User: Which surface of the target does this minibinder cover? The target is a KEOPS complex Pcc1-like subunit from the TACK group.

Target: MGDLKSKCSATIKLEFSSSRYAKIFFDALKPETESPATPRSNVRISQIDSLLILSFEASDTTALRASLNSYLSWLHLLNDIQSLLDASNQKNTAIKD

Starting binder: MVRIELVLSPNARIIIESDDPEIASVVREPDEAEPYEIDAARYLSVVVTDENGKRTRYPLRPN

Predicted complex (target, then binder):
């Protein structure tokens, strides 16, 4: 048997306006990709400057769609959090750390 | 190859690519998405390019 027998694959490329945004998302998503919570799929993440690449492998389309949707929901949450933080910083709220 | 382009925000764009042509059917109109589907209403822009190169924009609107 060996590795996960993958019949479906997908790539999510996340294009951000800056590498700082990409790093924030990478740090938040990396632990999720390391969890063995999805035995029918495998997800890997990498960062290149302001681009994140998520590679999905799954045994069937249903598992692939479930994984994609799960990560898209997480991206919505992370985007909402980042937007709130950006609004706070634009109001000149100084955070020295 | 199927390609789904989602604009999440002015600062974040998502591009999904897959050789599985059934992935193109994961995108639904705003009021018809099931829990395991991509709801076009959640994004600023959704464009799906199927294996044949046909592009579909969501939500549908005149150009």
């Amino acid at each position: 048997m060996g590795d996960l027998k993958s019949k479906c694959s997908a790539t999510i490329k996340l294009e951000f306006s800056s590498s700082r945004y990409a790093k924030i998302f990478f740090d938040a998503l990396k632990p999720e990709t390391e969890s063995p919570a999805t035995p029918r799929s495998n997800v890997r993440i990498s960062q290149i400057d302001s681009l994140l690449i998520l590679s999905f492998e799954a045994s069937d389309t249903t598992a692939l769609r479930a994984s994609l949707n799960s990560y898209l929901s997480w991206l919505h949450l992370l985007n909402d959090i980042q937007s709130l933080l950006d609004a706070s910083n634009q109001k000149n709220t100084a955070i020295k750390d | 190859m199927v390609r789904i382009e989602l604009v999440l925000s002015p600062n974040a764009r998502i591009i999904i690519e897959s050789d599985d042509p059934e992935i193109a059917s994961v995108v639904r109109e705003p009021d018809e998405a099931e829990p395991y589907e991509i709801d076009a209403a959640r994004y600023l822009s959704v464009v799906v390019t199927d294996e044949n190169g046909k592009r579909t924009r969501y939500p549908l609107r005149p150009n």

Advisor: It covers an exposed strand edge and the neighboring helix. The binder's second strand pairs with that edge, placing nonpolar side chains between the two. All structures and outcomes here are computed predictions, untested by experiment. Each variant carries binder substitutions and is compared with the baseline, the best design so far.

User: Could I14Y+I38P give a tighter hold?

Advisor: No, the predicted hold is far looser. Tyrosine keeps isoleucine's contacts with target L14, L72 and L75 and adds a hydrogen bond, but proline gives up target L72, and neighboring packing is lost. The ring may crowd this nonpolar patch, though either substitution could be responsible.

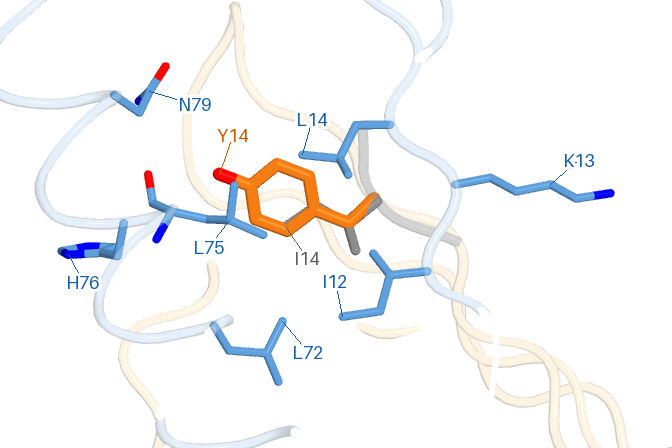
I14Y near target L14, L72 and L75, with the old side chain gray, the new orange and target residues blue. These views use one predicted model apiece and draw its polar contacts as dashes; the text follows the consensus of the predictions, so the two can differ.

User: Does A12L bind less or more avidly?

Advisor: More avidly, as modelled. Alanine on the second strand touches only target F16, while leucine also reaches L14 and F25, probably filling a hydrophobic hollow. A12L joins the baseline.

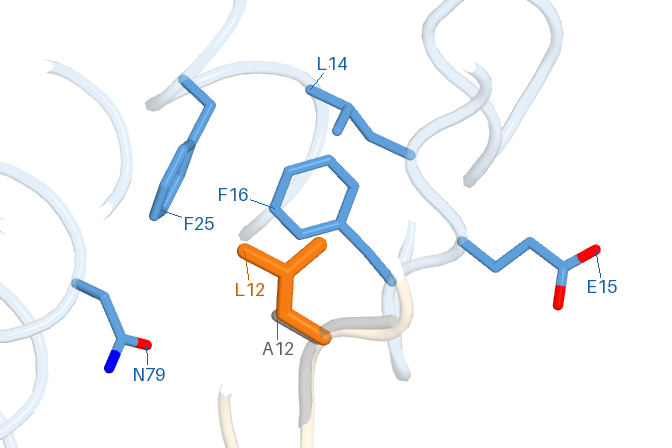
A12L near target L14, F16 and F25.

User: How does L6V+D20Y fare?

Advisor: It is predicted to fare worse. The shorter valine on the first strand loses target L72. The loop tyrosine rests against target C8 and T61 but lacks aspartate's hydrogen bond to T61. Either loss could matter, as could the salt bridges that disappear elsewhere.

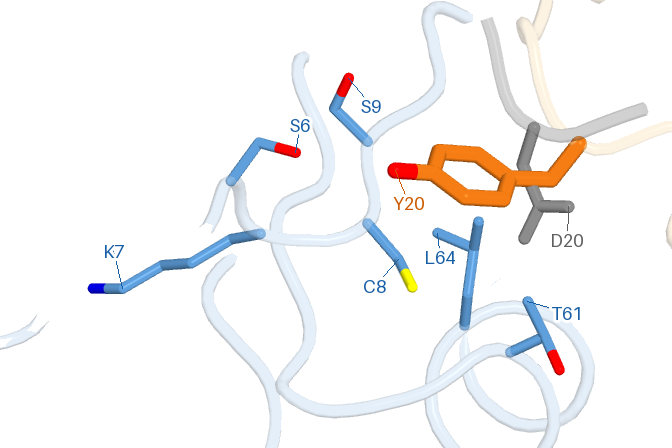
D20Y near target C8 and T61.

User: Could E22A+R42D tighten the hold?

Advisor: No, the expected hold stays similar. Binder helix position 22 only grazes the target before and after, and loop position 42 lies against target H76 with either charge.

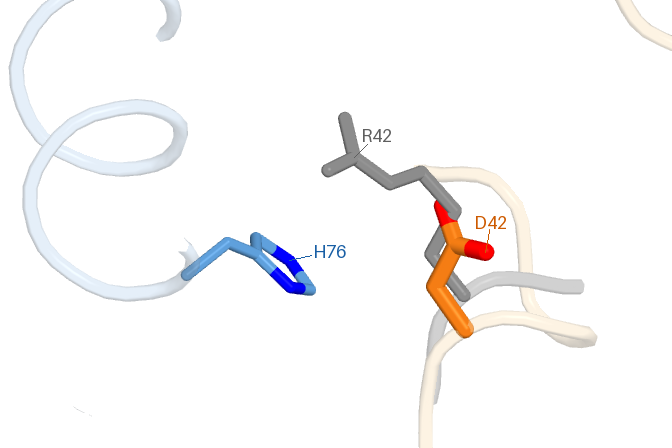
R42D beside target H76.

User: Is Y36P+E37D less or more avid?

Advisor: About equally avid, by prediction. In this binder loop, proline loses a backbone hydrogen bond to target N69, while aspartate bonds to N69 and forms a salt bridge with target R65. The changes may cancel.

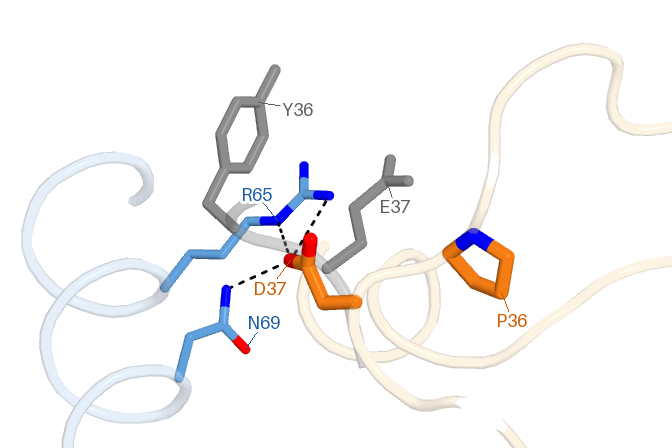
Y36P+E37D near target R65 and N69.

User: How does N11D+R42D compare with the baseline?

Advisor: It fares about equally in the predictions. Binder D11 preserves asparagine's hydrogen bonds to target S17 and its contact with target Y21, and binder D42 still meets target H76.

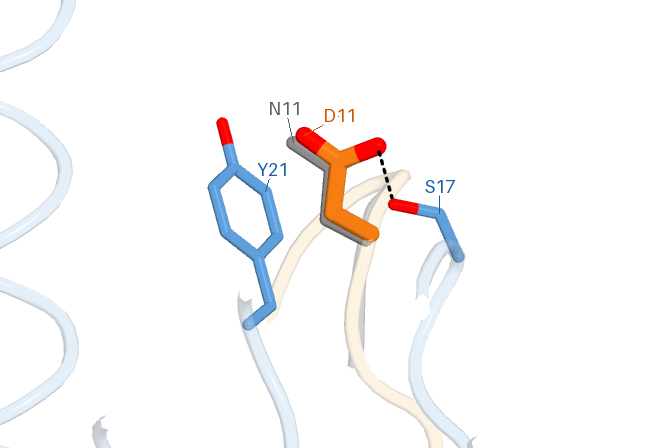
N11D near target S17 and Y21.

User: Could V26M+D31G strengthen the grip?

Advisor: Yes, the computed grip is tighter. Valine on the binder helix touches target R65, while the longer methionine also reaches L68, and binder E22 and S25 gain hydrogen bonds to R65. Position 31 makes no lasting contact either way, so methionine seems the likelier cause, though this pair cannot separate them. Both carry forward.

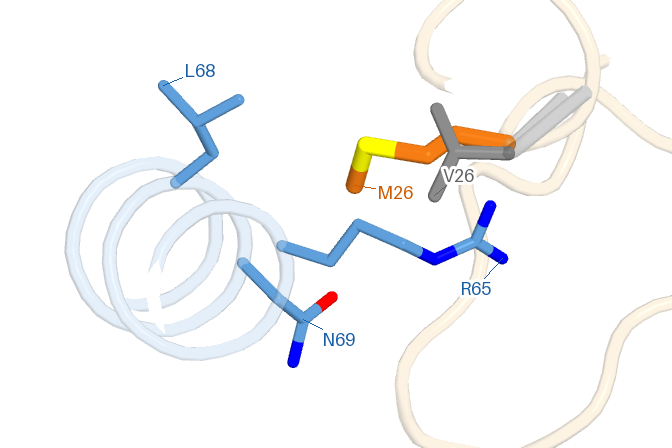
V26M near target R65, L68 and N69.

User: Does Y36G+P59Q bind less or more avidly?

Advisor: About as avidly, as modelled. Both loop positions are peripheral before and after: 36 only brushes the target near N69, and 59 has no stable contact.

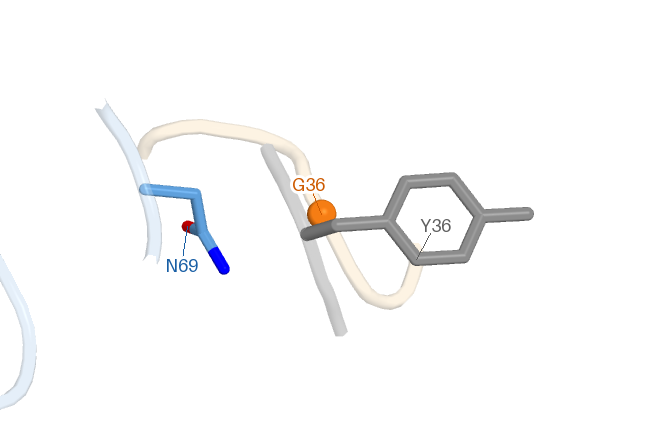
Y36G beside target N69.

User: How does S9L+E17W fare?

Advisor: Worse, by prediction. Leucine gains a backbone hydrogen bond to target N79, and tryptophan lies across target T11 and K13. However, binder N11 loses its hydrogen bonds to target S17, and binder L8 leaves target L75. Disturbing that turn may outweigh the gains.

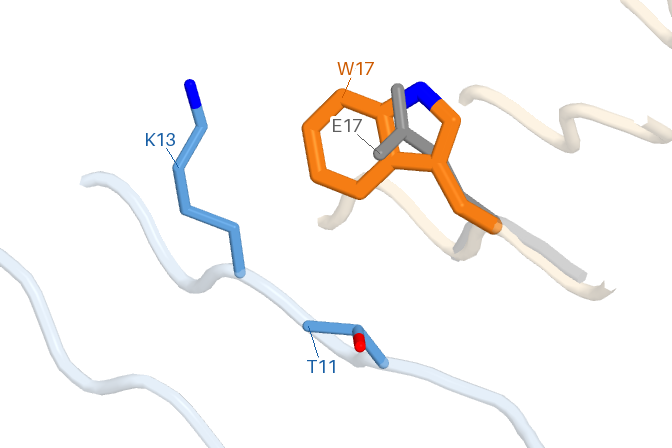
E17W near target T11 and K13.

User: Could Y36G+R42D give a tighter hold?

Advisor: Yes, a tighter hold is predicted, and both enter the baseline. Glycine, like tyrosine, only skims the target, while aspartate stays against target H76 without arginine's hydrogen bond. The contacts do not explain the gain, and neither substitution brings one in its earlier pairings.

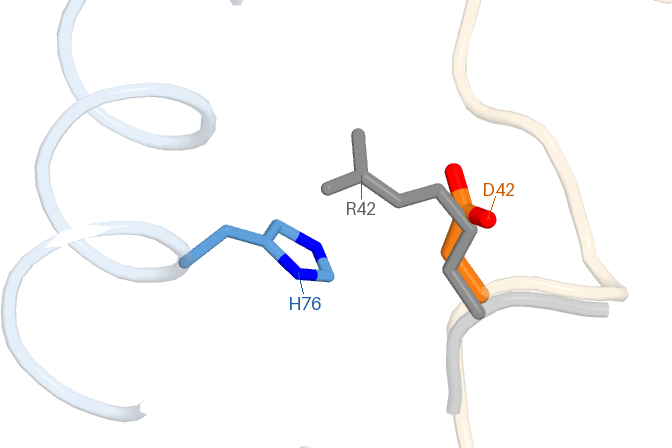
R42D beside target H76.

User: Is N11Y+R13H less or more avid?

Advisor: Its expected avidity is similar. A side-chain hydrogen bond to target S17 and a salt bridge to target E15 disappear, but backbone pairing with both persists, suggesting that the backbone matters more here.

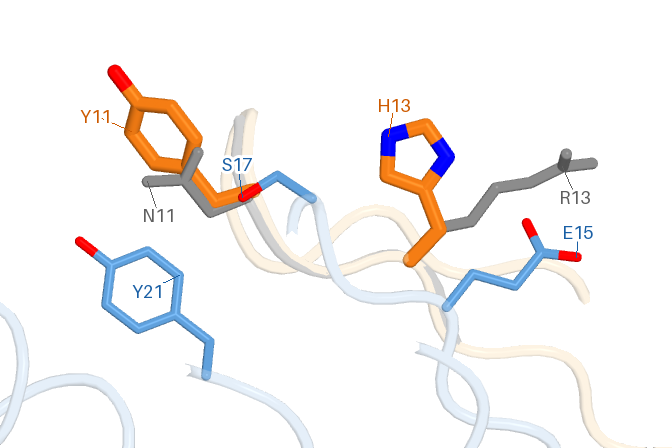
N11Y+R13H near target E15, S17 and Y21.

User: How does E17Q+E22D do?

Advisor: About equally well, as computed. These conservative substitutions keep position 17 paired with target T11, and position 22 against target T61 with its backbone hydrogen bond to target R65.

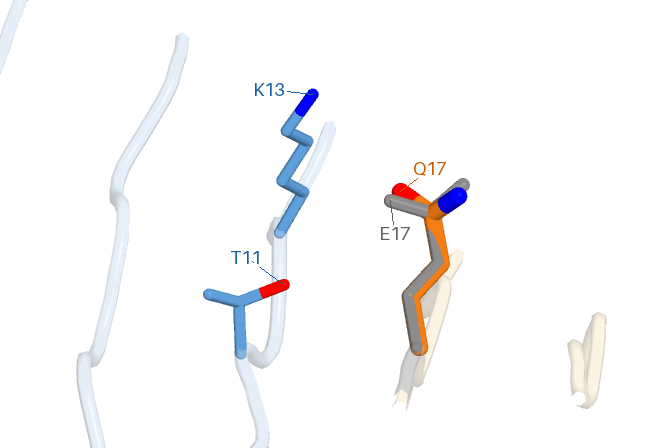
E17Q near target T11 and K13.

User: Could E17H+I23R tighten the hold?

Advisor: No, the modelled hold is looser. Histidine keeps the backbone pairing with target T11. Isoleucine nestles against target L64 and L68, whereas arginine loses L64 and, despite bonding to target N69, brings positive charge near target R65. Repulsion and poorer packing are plausible causes, though arginine is not tested alone.

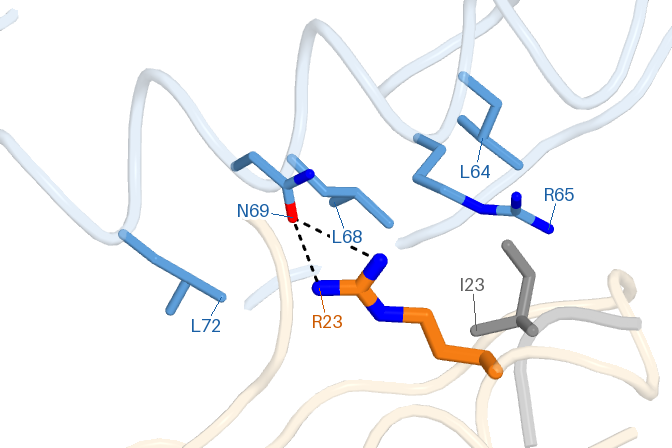
I23R near target L64, R65, L68 and N69.

User: Does I14L bind less or more avidly?

Advisor: About equally avidly, by prediction. Leucine keeps target L14 and L75 while losing L72, so a similarly sized aliphatic side chain seems acceptable.

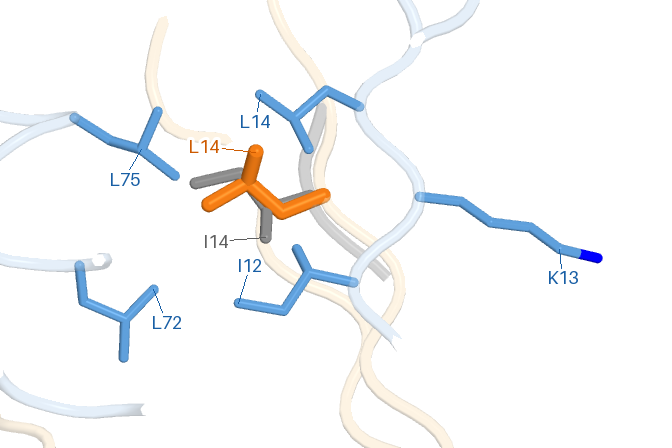
I14L near target L14, L72 and L75.

User: How does E17Q fare alone?

Advisor: Much the same, as modelled. The backbone hydrogen bond to target T11 remains, and the negative charge appears dispensable.

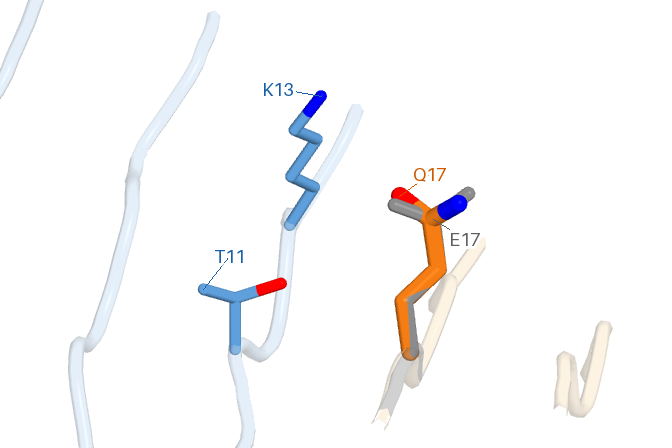
E17Q beside target T11 and K13.

User: Could M26V give a firmer hold?

Advisor: No, the predicted hold loosens. Valine keeps target R65 but falls short of L68, which binder I23 also loses. With binder G31 still present, this isolates methionine's benefit, probably its longer nonpolar reach.

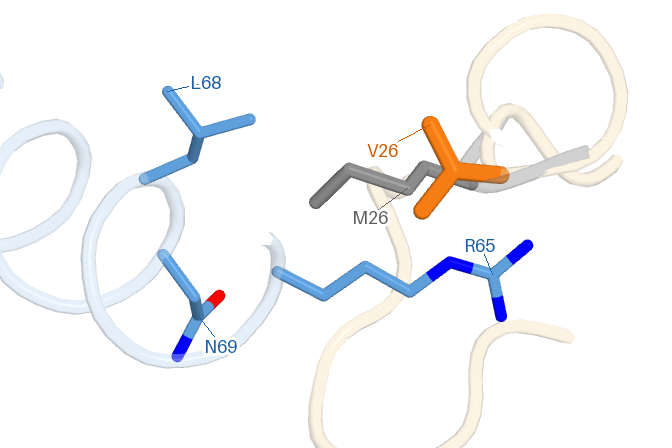
M26V near target R65, L68 and N69.

User: Is E22Q less or more avid?

Advisor: Computed avidity is about equal. Glutamine retains the contact with target T61 and the backbone hydrogen bond to target R65, neither of which requires a charge.

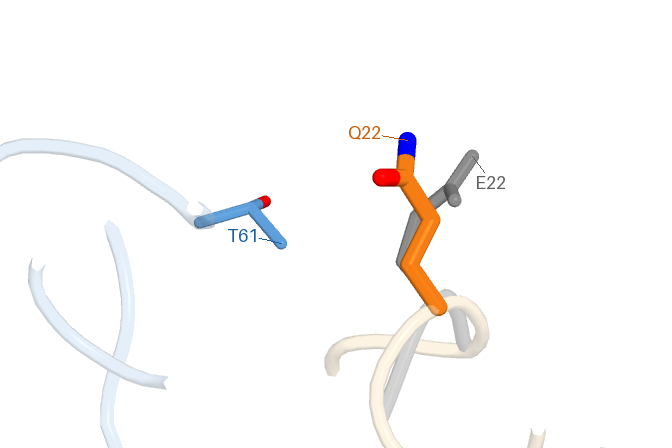
E22Q beside target T61.

User: How does L6Y+D19G fare?

Advisor: Far worse, by prediction. Before and after, position 6 only grazes target L72 and position 19 target S9, so the contacts do not explain it. A bulky ring or a flexible glycine might unsettle the binder's own fold.

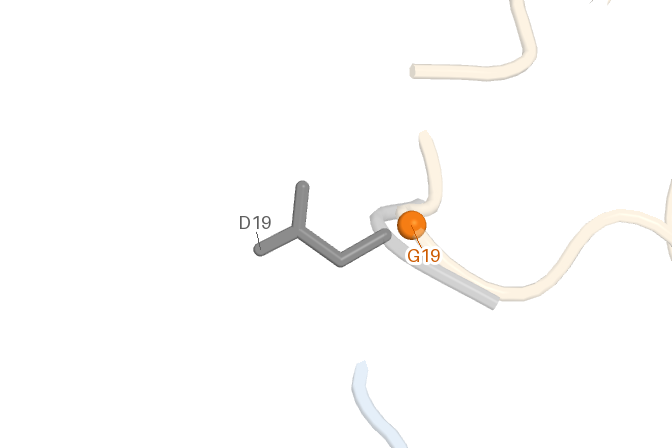
D19G, with no target residue close enough to be drawn.

User: Which design is best overall?

Advisor: The one carrying A12L+V26M+D31G+Y36G+R42D, predicted to be far better than the start, with a confidently modelled interface.

Its sequence: MVRIELVLSPNLRIIIESDDPEIASMVREPGEAEPGEIDAADYLSVVVTDENGKRTRYPLRPN

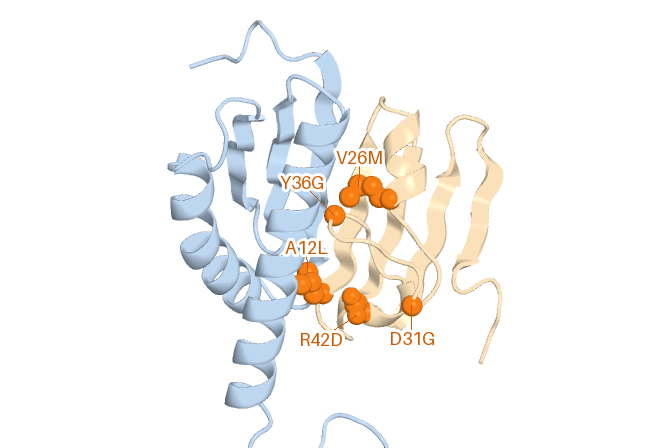
The whole final complex, target pale blue and binder pale orange, with side chains that differ from the start as orange spheres.

User: What does this target want from a binder?

Advisor: The predictions favor a paired strand backed by fitted hydrophobic side chains. Binder positions 11, 13, 15 and 17 bond through their backbones to target S17, E15, K13 and T11, and positions 11, 13 and 17 tolerate some side-chain variety.

For packing, they favor leucine at binder position 12 against target L14, F16 and F25, isoleucine or leucine at 14, and methionine at 26 reaching target L68. Aliphatic binder residues L8, I16, I23 and I38 cover the target helix's leucines. Around the rim, polar groups on binder D20, S25, E37 and Y43 engage target T61, R65 and H76. Binder G36 and D42 are favored together, for unclear reasons.

The warnings come mostly from paired substitutions, so they are tentative. In the binder, avoid tyrosine at 6 or 14, positive charge at 23, proline at 38, glycine at 19, and changes that cost the hydrogen bond to target T61 or the backbone pairing with target S17.